Mutations in a nanobody designed against a bacterial thioredoxin domain-containing protein

The target was a bacterial thioredoxin domain-containing protein, possibly one domain of a longer chain, and the binder was a nanobody. All structures and binding effects described here are computed estimates that would need to be confirmed by experiment.

Target sequence: MFEGFKEVTDKDFYKAVMMNPKPSVVVFTDPNNPANEQIKPILEKYQKLYGDKIDFFYMDVTKNTSFEDFGIFNFPAILYFRDTMELDRHDFIPTEEMVEQAIKRLLRMV

Starting nanobody: QVQLQESGGGLVQPGGSLRLSCAASGTDLSRGLVGWYRQAPGKERELVASIMRKGVAYYAESVEGRFTISRDNVKNTLYLQMNSLKPEDTAMYYCRDYRGRSWGQGTQVTVSS

The two are predicted to dock like this:
């Protein structure tokens, strides 16, 4: 789906994301959504740069319901988690600068 | 506009109990993950307890077995029942809705040794 991302499902989402001592980026999407191609290069770039400090996940919204806890209505959606809290989200196609700023906030660099 | 209002804090002796409330407006607490956080002087905020839309609750290890989170969907209110309180539970307590964008003013819990 996304290079270097781990899949999360309803069975493991809370443990993998919410109880994770590291910050996380989670993409919620239908794998067949053509809009995924617009975010893929940006997200894969940041996975390569920060994958040792941030865990990157995706969830297939056609097979899971955990995304409903976050009130997501548009896909793909990118949510940014630290300490059991959503810090940022992009439920639209973000620019690279928007993604970078959210990543810096996750790492307490801003 | 989301507003969260915490109440129910106070001064108690070790071993005592308190029940915190978080009244919400502008958001429906039944729609997603909500939780209680606390911040002691000089420390970062930390998760105390959370409850998912489907009702599954999770607790920080330090409070498990002593605290119970619950939600009243009719009153749109989140609760934290705190039993067997210890001095290390002294903190300002805050609730958060599923969007994670709003903090209330908090309610102070002080457990005197």
């Amino acid at each position: 789906m996304f290079e270097g991302f781990k899949e999360v499902t309803d069975k493991d989402f809370y443990k993998a994301v919410m109880m994770n001592p590291k910050p996380s980026v989670v993409v919620f999407t239908d794998p067949n959504n053509p809009a995924n191609e617009q975010i893929k290069p940006i997200l894969e770039k940041y996975q390569k740069l920060y994958g040792d400090k941030i865990d990157f996940f995706y969830m297939d919204v056609t097979k899971n319901t955990s995304f409903e806890d976050f009130g997501i209505f548009n896909f793909p959606a990118i949510l940014y988690f630290r300490d059991t809290m959503e810090l940022d989200r992009h439920d639209f196609i973000p620019t690279e600068e928007m993604v970078e700023q959210a990543i810096k906030r996750l790492l307490r660099m801003v | 506009q989301v507003q969260l209002q915490e109440s129910g804090g106070g001064l108690v002796q070790p071993g005592g109990s308190l029940r915190l409330s978080c009244a919400a407006s502008g958001t429906d607490l039944s729609r997603g993950l909500v939780g209680w956080y606390r911040q002691a002087p000089g420390k970062e905020r930390e998760l105390v307890a959370s409850i998912m839309r489907k009702g599954v609750a999770y607790y920080a290890e330090s409070v498990e077995g002593r605290f119970t989170i619950s939600r009243d969907n009719v009153k749109n209110t989140l609760y934290l029942q705190m039993n067997s309180l210890k001095p290390e539970d002294t903190a300002m307590y805050y609730c958060r809705d599923y969007r994670g964008r709003s903090w209330g003013q908090g309610t102070q819990v002080t457990v005197s040794s």

The site on the target included the helical residues Tyr14, Lys15, Met18, Met19, Thr65, Glu68, Asp69 and Phe70, the loop residues Gly71, Phe73, Asp83, Thr84 and Arg108, and the strand residues Met85, Glu86 and Arg89. The nanobody, numbered sequentially rather than by an antibody scheme, met this surface with its three CDR loops and part of its framework. Each round changed the reference, meaning the best design so far, and all mutations were in the binder.

Round 1 tested Tyr98→Phe in CDR3, and the binder was predicted to end up binding about as well as before. Tyr98 had rested against target Phe70, and the mutation kept the ring while removing its hydroxyl. The variant could not be placed reliably on the target, so the hydroxyl was only tentatively dispensable. The starting design remained the reference.

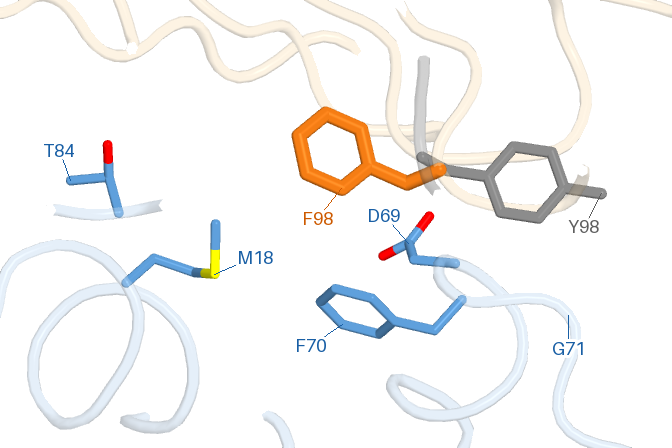
Tyr98→Phe near target Met18, Phe70 and Thr84, with the old side chain gray, the new one orange and target residues blue. Throughout, dashed lines are the polar contacts of just the one model drawn; a bond that most other predictions lack is treated as absent in the text.

Following Arg31→Tyr + Arg99→Gly in round 2, predicted binding to the target was reduced. Arg31 in CDR1 had only grazed target Glu68 and Asp69, as Arg99 in CDR3 had grazed Glu86. Removing positive charge near these acids may have been costly, but the variant's position was uncertain and the effects could not be separated. Neither mutation was kept.

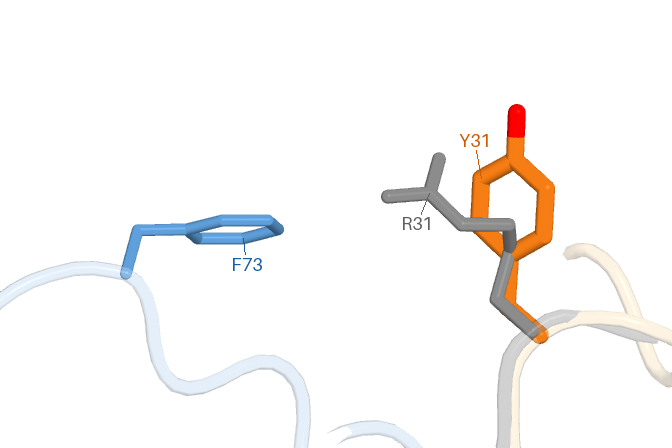
Arg31→Tyr, shown with target Phe73.

With Tyr58→Phe + Tyr98→Phe + Arg99→Tyr introduced in round 3, the predicted affinity for the target rose sharply. Phe58 in CDR2 preserved the contact with target Tyr14, and Phe98 reached Met18 as well as Phe70. In place of the marginal contact of Arg99, Tyr99 lay against target Gly71 and Phe73 and formed a main-chain hydrogen bond with Asp69. Binder Ser50 also settled against Tyr14. Broader nonpolar contact was a plausible explanation, although no single mutation could be credited. All three entered the reference.

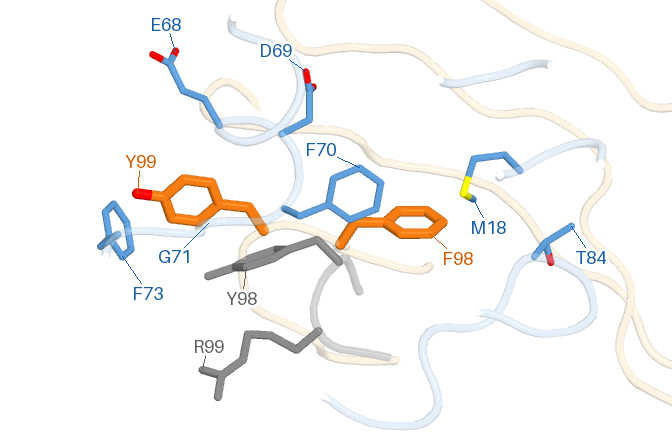
Tyr98→Phe and Arg99→Tyr with target Met18, Asp69, Phe70, Gly71 and Phe73.

In round 4, the modelled interaction between the target and the Arg53→His variant suffered badly. Arg53 in CDR2 had lain along target Glu68 and formed a salt bridge with it. His53 kept the backbone hydrogen bond to Asp69 and added another, but lost Glu68. Elsewhere, binder Ser50 lost its packing with Tyr14, while Arg101 came against target Arg89. Histidine, being shorter and mostly uncharged, probably could not replace the ion pair. Arg53 was retained.

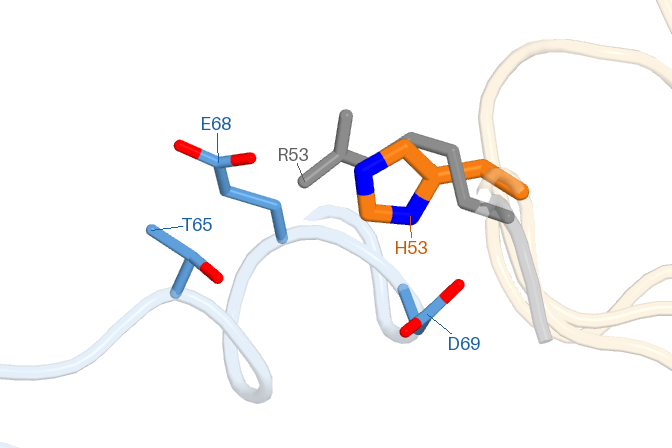
Arg53→His with target Thr65, Glu68 and Asp69.

When Leu33→Ile was introduced into the reference in round 5, predicted binding was greatly weakened. Leu33 in CDR1 had fitted against target Tyr14, Asp69 and Phe70 while its backbone hydrogen-bonded to Asp69. No dependable pose emerged for the variant. Isoleucine has the same size but branches next to the main chain, which may have crowded that close backbone pairing. The mutation was discarded.

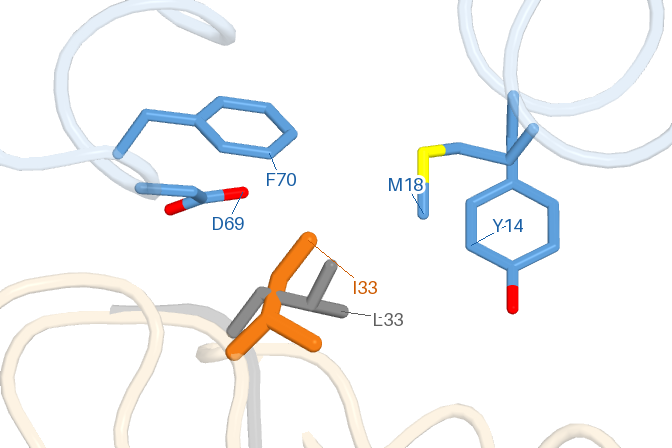
Leu33→Ile with target Tyr14, Met18, Asp69 and Phe70.

As for Gly100→Asn in round 6, the binder ended up with better predicted binding. Neither residue at this CDR3 position made a consistent contact with the target, so the contacts did not explain the gain. An effect on loop shape or flexibility was possible. Asn100 was carried forward.

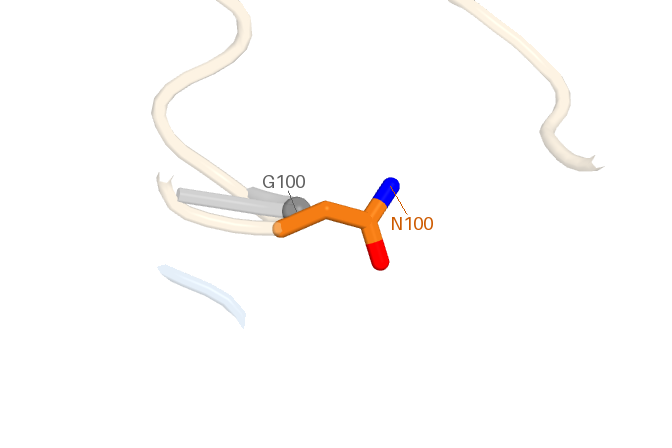
Gly100→Asn, with no target residue near enough to be drawn.

Following Gly32→Arg + Tyr99→Arg + Arg101→Tyr in round 7, computed binding was strongly reduced. Gly32 in CDR1 had sat at the edge of target Glu68 and Asp69, Tyr99 had covered Gly71 and Phe73, and Arg101 in CDR3 had touched the similarly charged Arg89. The variant's placement was unresolved. Any relief of repulsion at position 101 was apparently outweighed, perhaps by losing the ring at 99 or adding bulk at 32. The reference was unchanged.

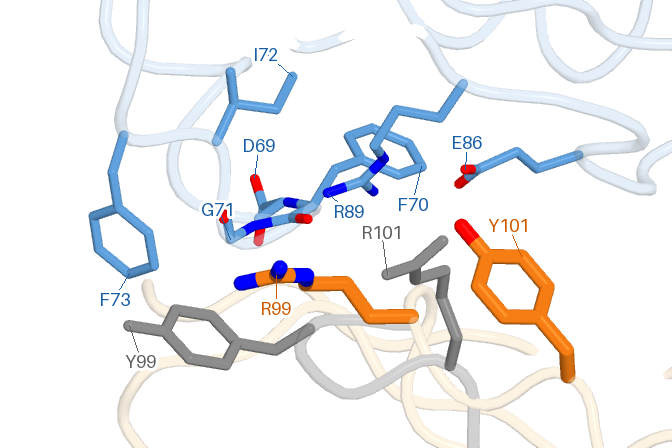
Tyr99→Arg and Arg101→Tyr, overlaid on the reference pose, with target Gly71, Phe73, Glu86 and Arg89.

With Phe58→Tyr + Tyr99→Trp + Arg101→His introduced in round 8, the predicted affinity fell steeply. The mutations restored a hydroxyl beside target Tyr14, enlarged the ring that had met Gly71 and Phe73, and largely removed the charge beside Arg89. Tryptophan may have been too bulky, but without a trustworthy pose or separate tests the cause remained open. None was adopted.

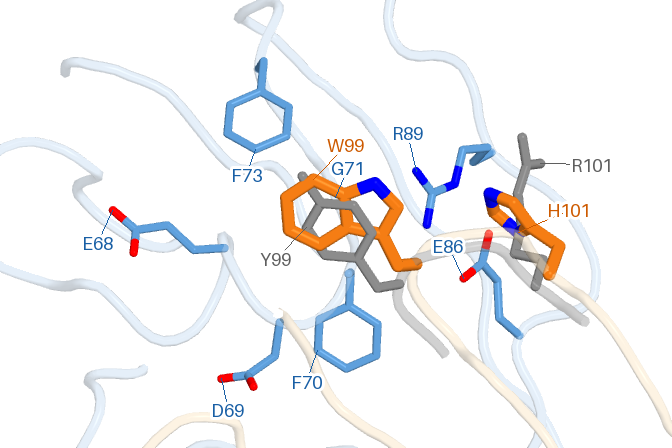
Tyr99→Trp and Arg101→His with target Gly71, Phe73, Glu86 and Arg89.

In round 9, the predicted interaction between the target and the Gly32→Leu + Arg53→His + Lys54→Arg variant suffered severely. The set added bulk near target Glu68 and Asp69, removed the salt-bridge partner of Glu68, and replaced the CDR2 lysine that had hydrogen-bonded to Thr65. The resulting arrangement was uncertain. Since His53 alone had been very unfavorable, little could be learned about the other two mutations, and the set was dropped.

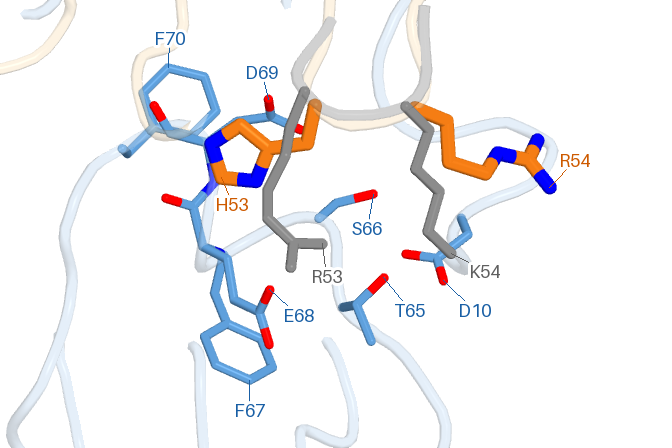
Arg53→His and Lys54→Arg, overlaid on the reference pose, with target Thr65, Glu68 and Asp69.

When Tyr99→Phe was introduced in round 10, predicted binding was left essentially unchanged. Phe99 lay against target Gly71 and Phe73 just as tyrosine had, suggesting that the ring supplied the useful contact and the hydroxyl added little. Tyr99 stayed in the reference.

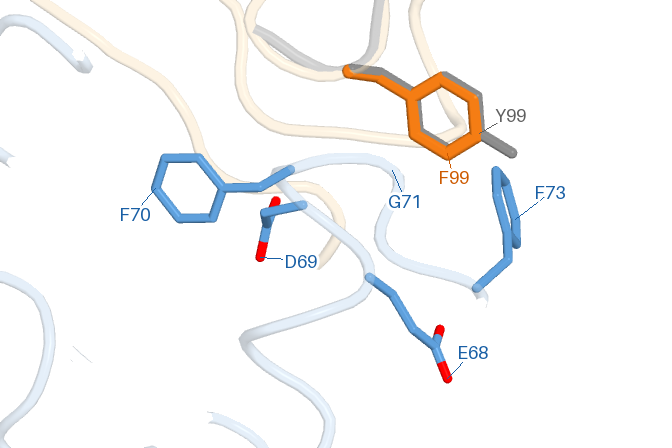
Tyr99→Phe with target Gly71 and Phe73.

As for Phe98→Met in round 11, the binder was predicted to bind far worse. Phe98 had pressed against target Met18 and Phe70, whereas Met98 only brushed these residues and Asp69. Binder Tyr37 also lost a hydrogen bond to Thr84, and Ser50 and Arg53 lost their packing with Tyr14 and Glu68, respectively. Methionine seemed to give up the ring's contacts without offering a replacement, loosening the surrounding interface. It was not kept.

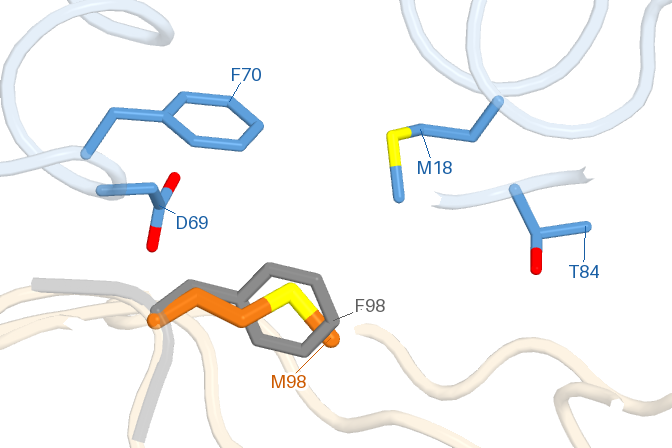
Phe98→Met with target Met18, Asp69, Phe70 and Thr84.

Following Leu33→Met in round 12, predicted binding was enhanced. Met33 kept the backbone hydrogen bonds to target Asp69 and the packing with Asp69 and Phe70, though not with Tyr14. Binder Tyr99 regained its main-chain bond to Asp69, which had lapsed since round 3, while Tyr37 lost a hydrogen bond to Thr84 and Ser50 its packing with Tyr14. Given the isoleucine result, a flexible, unbranched chain may have let the backbones pair more comfortably. Met33 joined the reference.

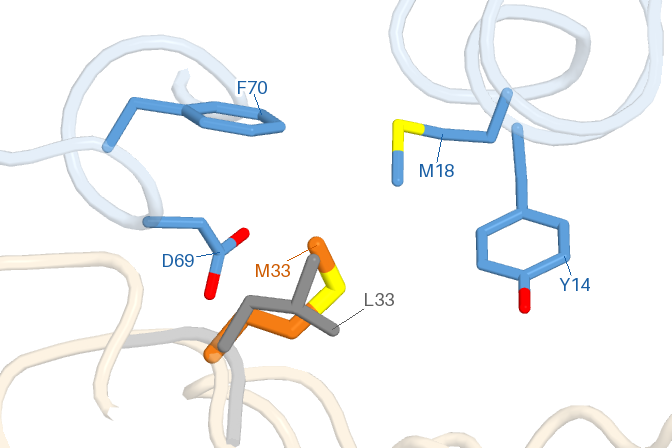
Leu33→Met with target Tyr14, Met18, Asp69 and Phe70.

With Gly32→Arg introduced alone in round 13, the computed affinity fell markedly, and the variant had no well-defined position on the target. Gly32 had only skimmed target Glu68 and Asp69, acids that might seem to invite an arginine. However, it directly preceded the hydrogen-bonded backbone of residue 33, where the small size or conformational freedom of glycine may have mattered more than charge. This mutation could also have accounted for the loss in round 7. Gly32 was retained.

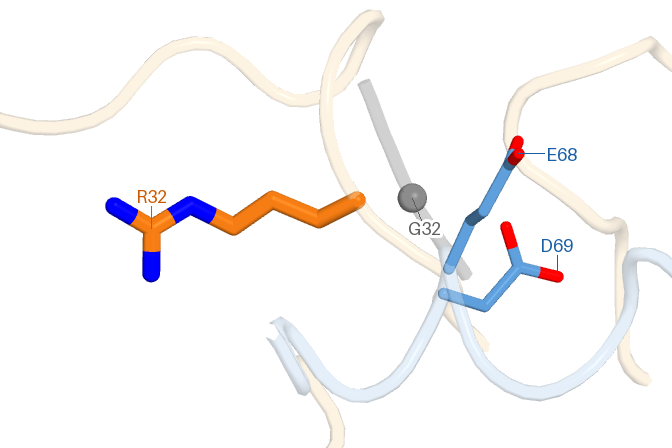
Gly32→Arg with target Glu68 and Asp69.

In round 14, the modelled interaction between the target and the Tyr99→Thr variant suffered. Thr99 touched target Phe70 and Gly71 but lacked the contact with Phe73 and the main-chain bond to Asp69. Together with the neutral phenylalanine result, this suggested that a ring was useful for reaching Phe73. The reference kept Tyr99.

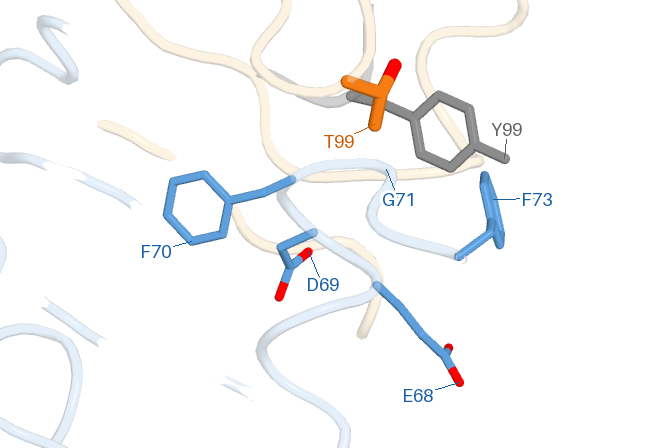
Tyr99→Thr with target Asp69, Phe70, Gly71 and Phe73.

When Met33→Asp + Phe58→Trp + Arg101→Glu was introduced in round 15, predicted binding was greatly weakened, with no reliable model of the complex. Glu101 could in principle have paired with target Arg89, but Asp33 put a negative charge where methionine had met Asp69 and Phe70, and Trp58 enlarged the ring beside Tyr14. The acid at 33 was a plausible liability, though it was not isolated. All three were discarded.

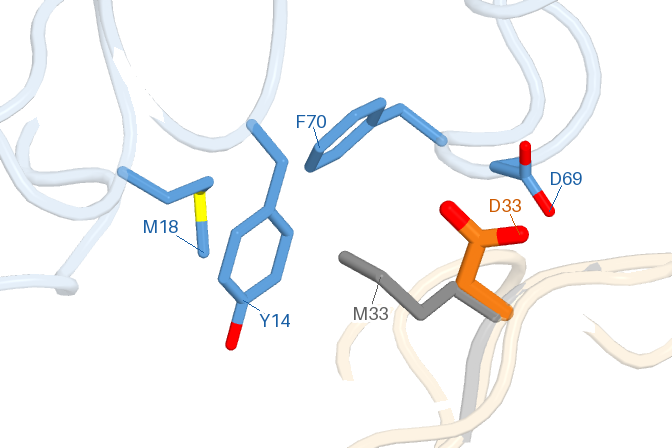
Met33→Asp, overlaid on the reference pose, with target Tyr14, Met18, Asp69 and Phe70.

As for Ser50→Asp + Phe98→Lys in round 16, the binder was predicted to end up binding better. Asp50 in CDR2 kept serine's hydrogen bond to target Tyr14 and also packed against that residue. Lys98 gave up Phe70 but stayed against Met18 and hydrogen-bonded to the backbone of Thr84. Binder Met33 regained Tyr14, Tyr37 recovered its bond to Thr84, and Phe58 reached Lys15. Unlike methionine, lysine combines a nonpolar stem with a hydrogen-bonding tip, which may have compensated for the lost ring. The individual contributions were unknown, and both mutations were carried forward.

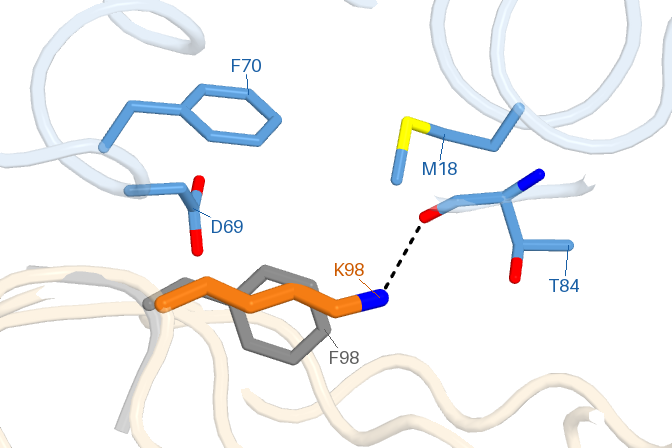
Phe98→Lys with target Met18, Asp69, Phe70 and Thr84.

Following Gly32→Pro + Phe58→Asp + Arg101→Phe in round 17, predicted binding was sharply reduced. In the reference, Phe58 had contacted target Tyr14, Lys15 and Met19, and Arg101 had formed a salt bridge with Glu86 despite lying near Arg89. The mutations removed that ring and that charge, and constrained the backbone at position 32. Any of these could have contributed, and the variant's pose was doubtful. The set was not adopted.

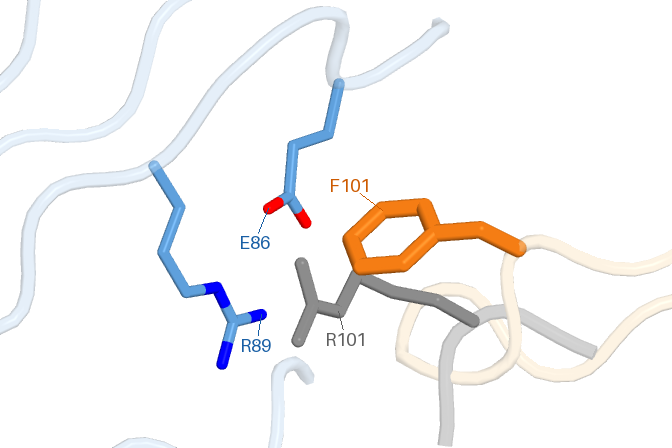
Arg101→Phe, overlaid on the reference pose, with target Glu86 and Arg89.

The best design was therefore that of round 16, which differed from the start by Leu33→Met + Ser50→Asp + Tyr58→Phe + Tyr98→Lys + Arg99→Tyr + Gly100→Asn. It was predicted to bind far better than the starting nanobody, and its interface was modelled with confidence.

Final nanobody: QVQLQESGGGLVQPGGSLRLSCAASGTDLSRGMVGWYRQAPGKERELVADIMRKGVAFYAESVEGRFTISRDNVKNTLYLQMNSLKPEDTAMYYCRDKYNRSWGQGTQVTVSS

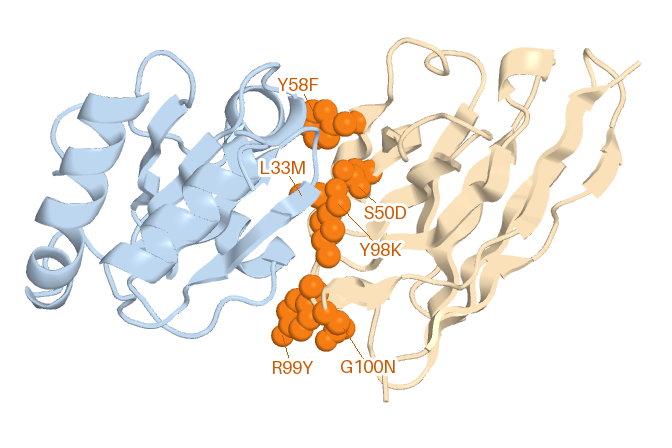
The final complex, with the target pale blue, the binder pale orange and side chains that differ from the start as orange spheres.

Overall, the predictions favored a binder that paired its backbone with target Asp69 and surrounded that pairing with well-fitted side chains. They favored flexible, nonpolar methionine at binder position 33 against Phe70, arginine at 53 for the salt bridge with Glu68, and tyrosine or phenylalanine at 99 against Gly71 and Phe73. Position 98 was served by phenylalanine against Met18 and Phe70 or, together with Asp50, by lysine reaching the Thr84 backbone. Asp50, Met52 and Phe58 gathered around target Tyr14, and Asn100 was preferred to glycine without a direct contact. The framework residues Tyr37, Leu47 and Trp103 covered target Thr84 and Met85, and Glu44 paired with Arg108, but these were never varied.

The predictions argued against arginine in place of Gly32, isoleucine at 33, histidine at 53, methionine at 98 and threonine at 99. Every variant that replaced Arg101 was also predicted to bind far worse, though always alongside other mutations, so keeping it near target Glu86 was the more tentative preference.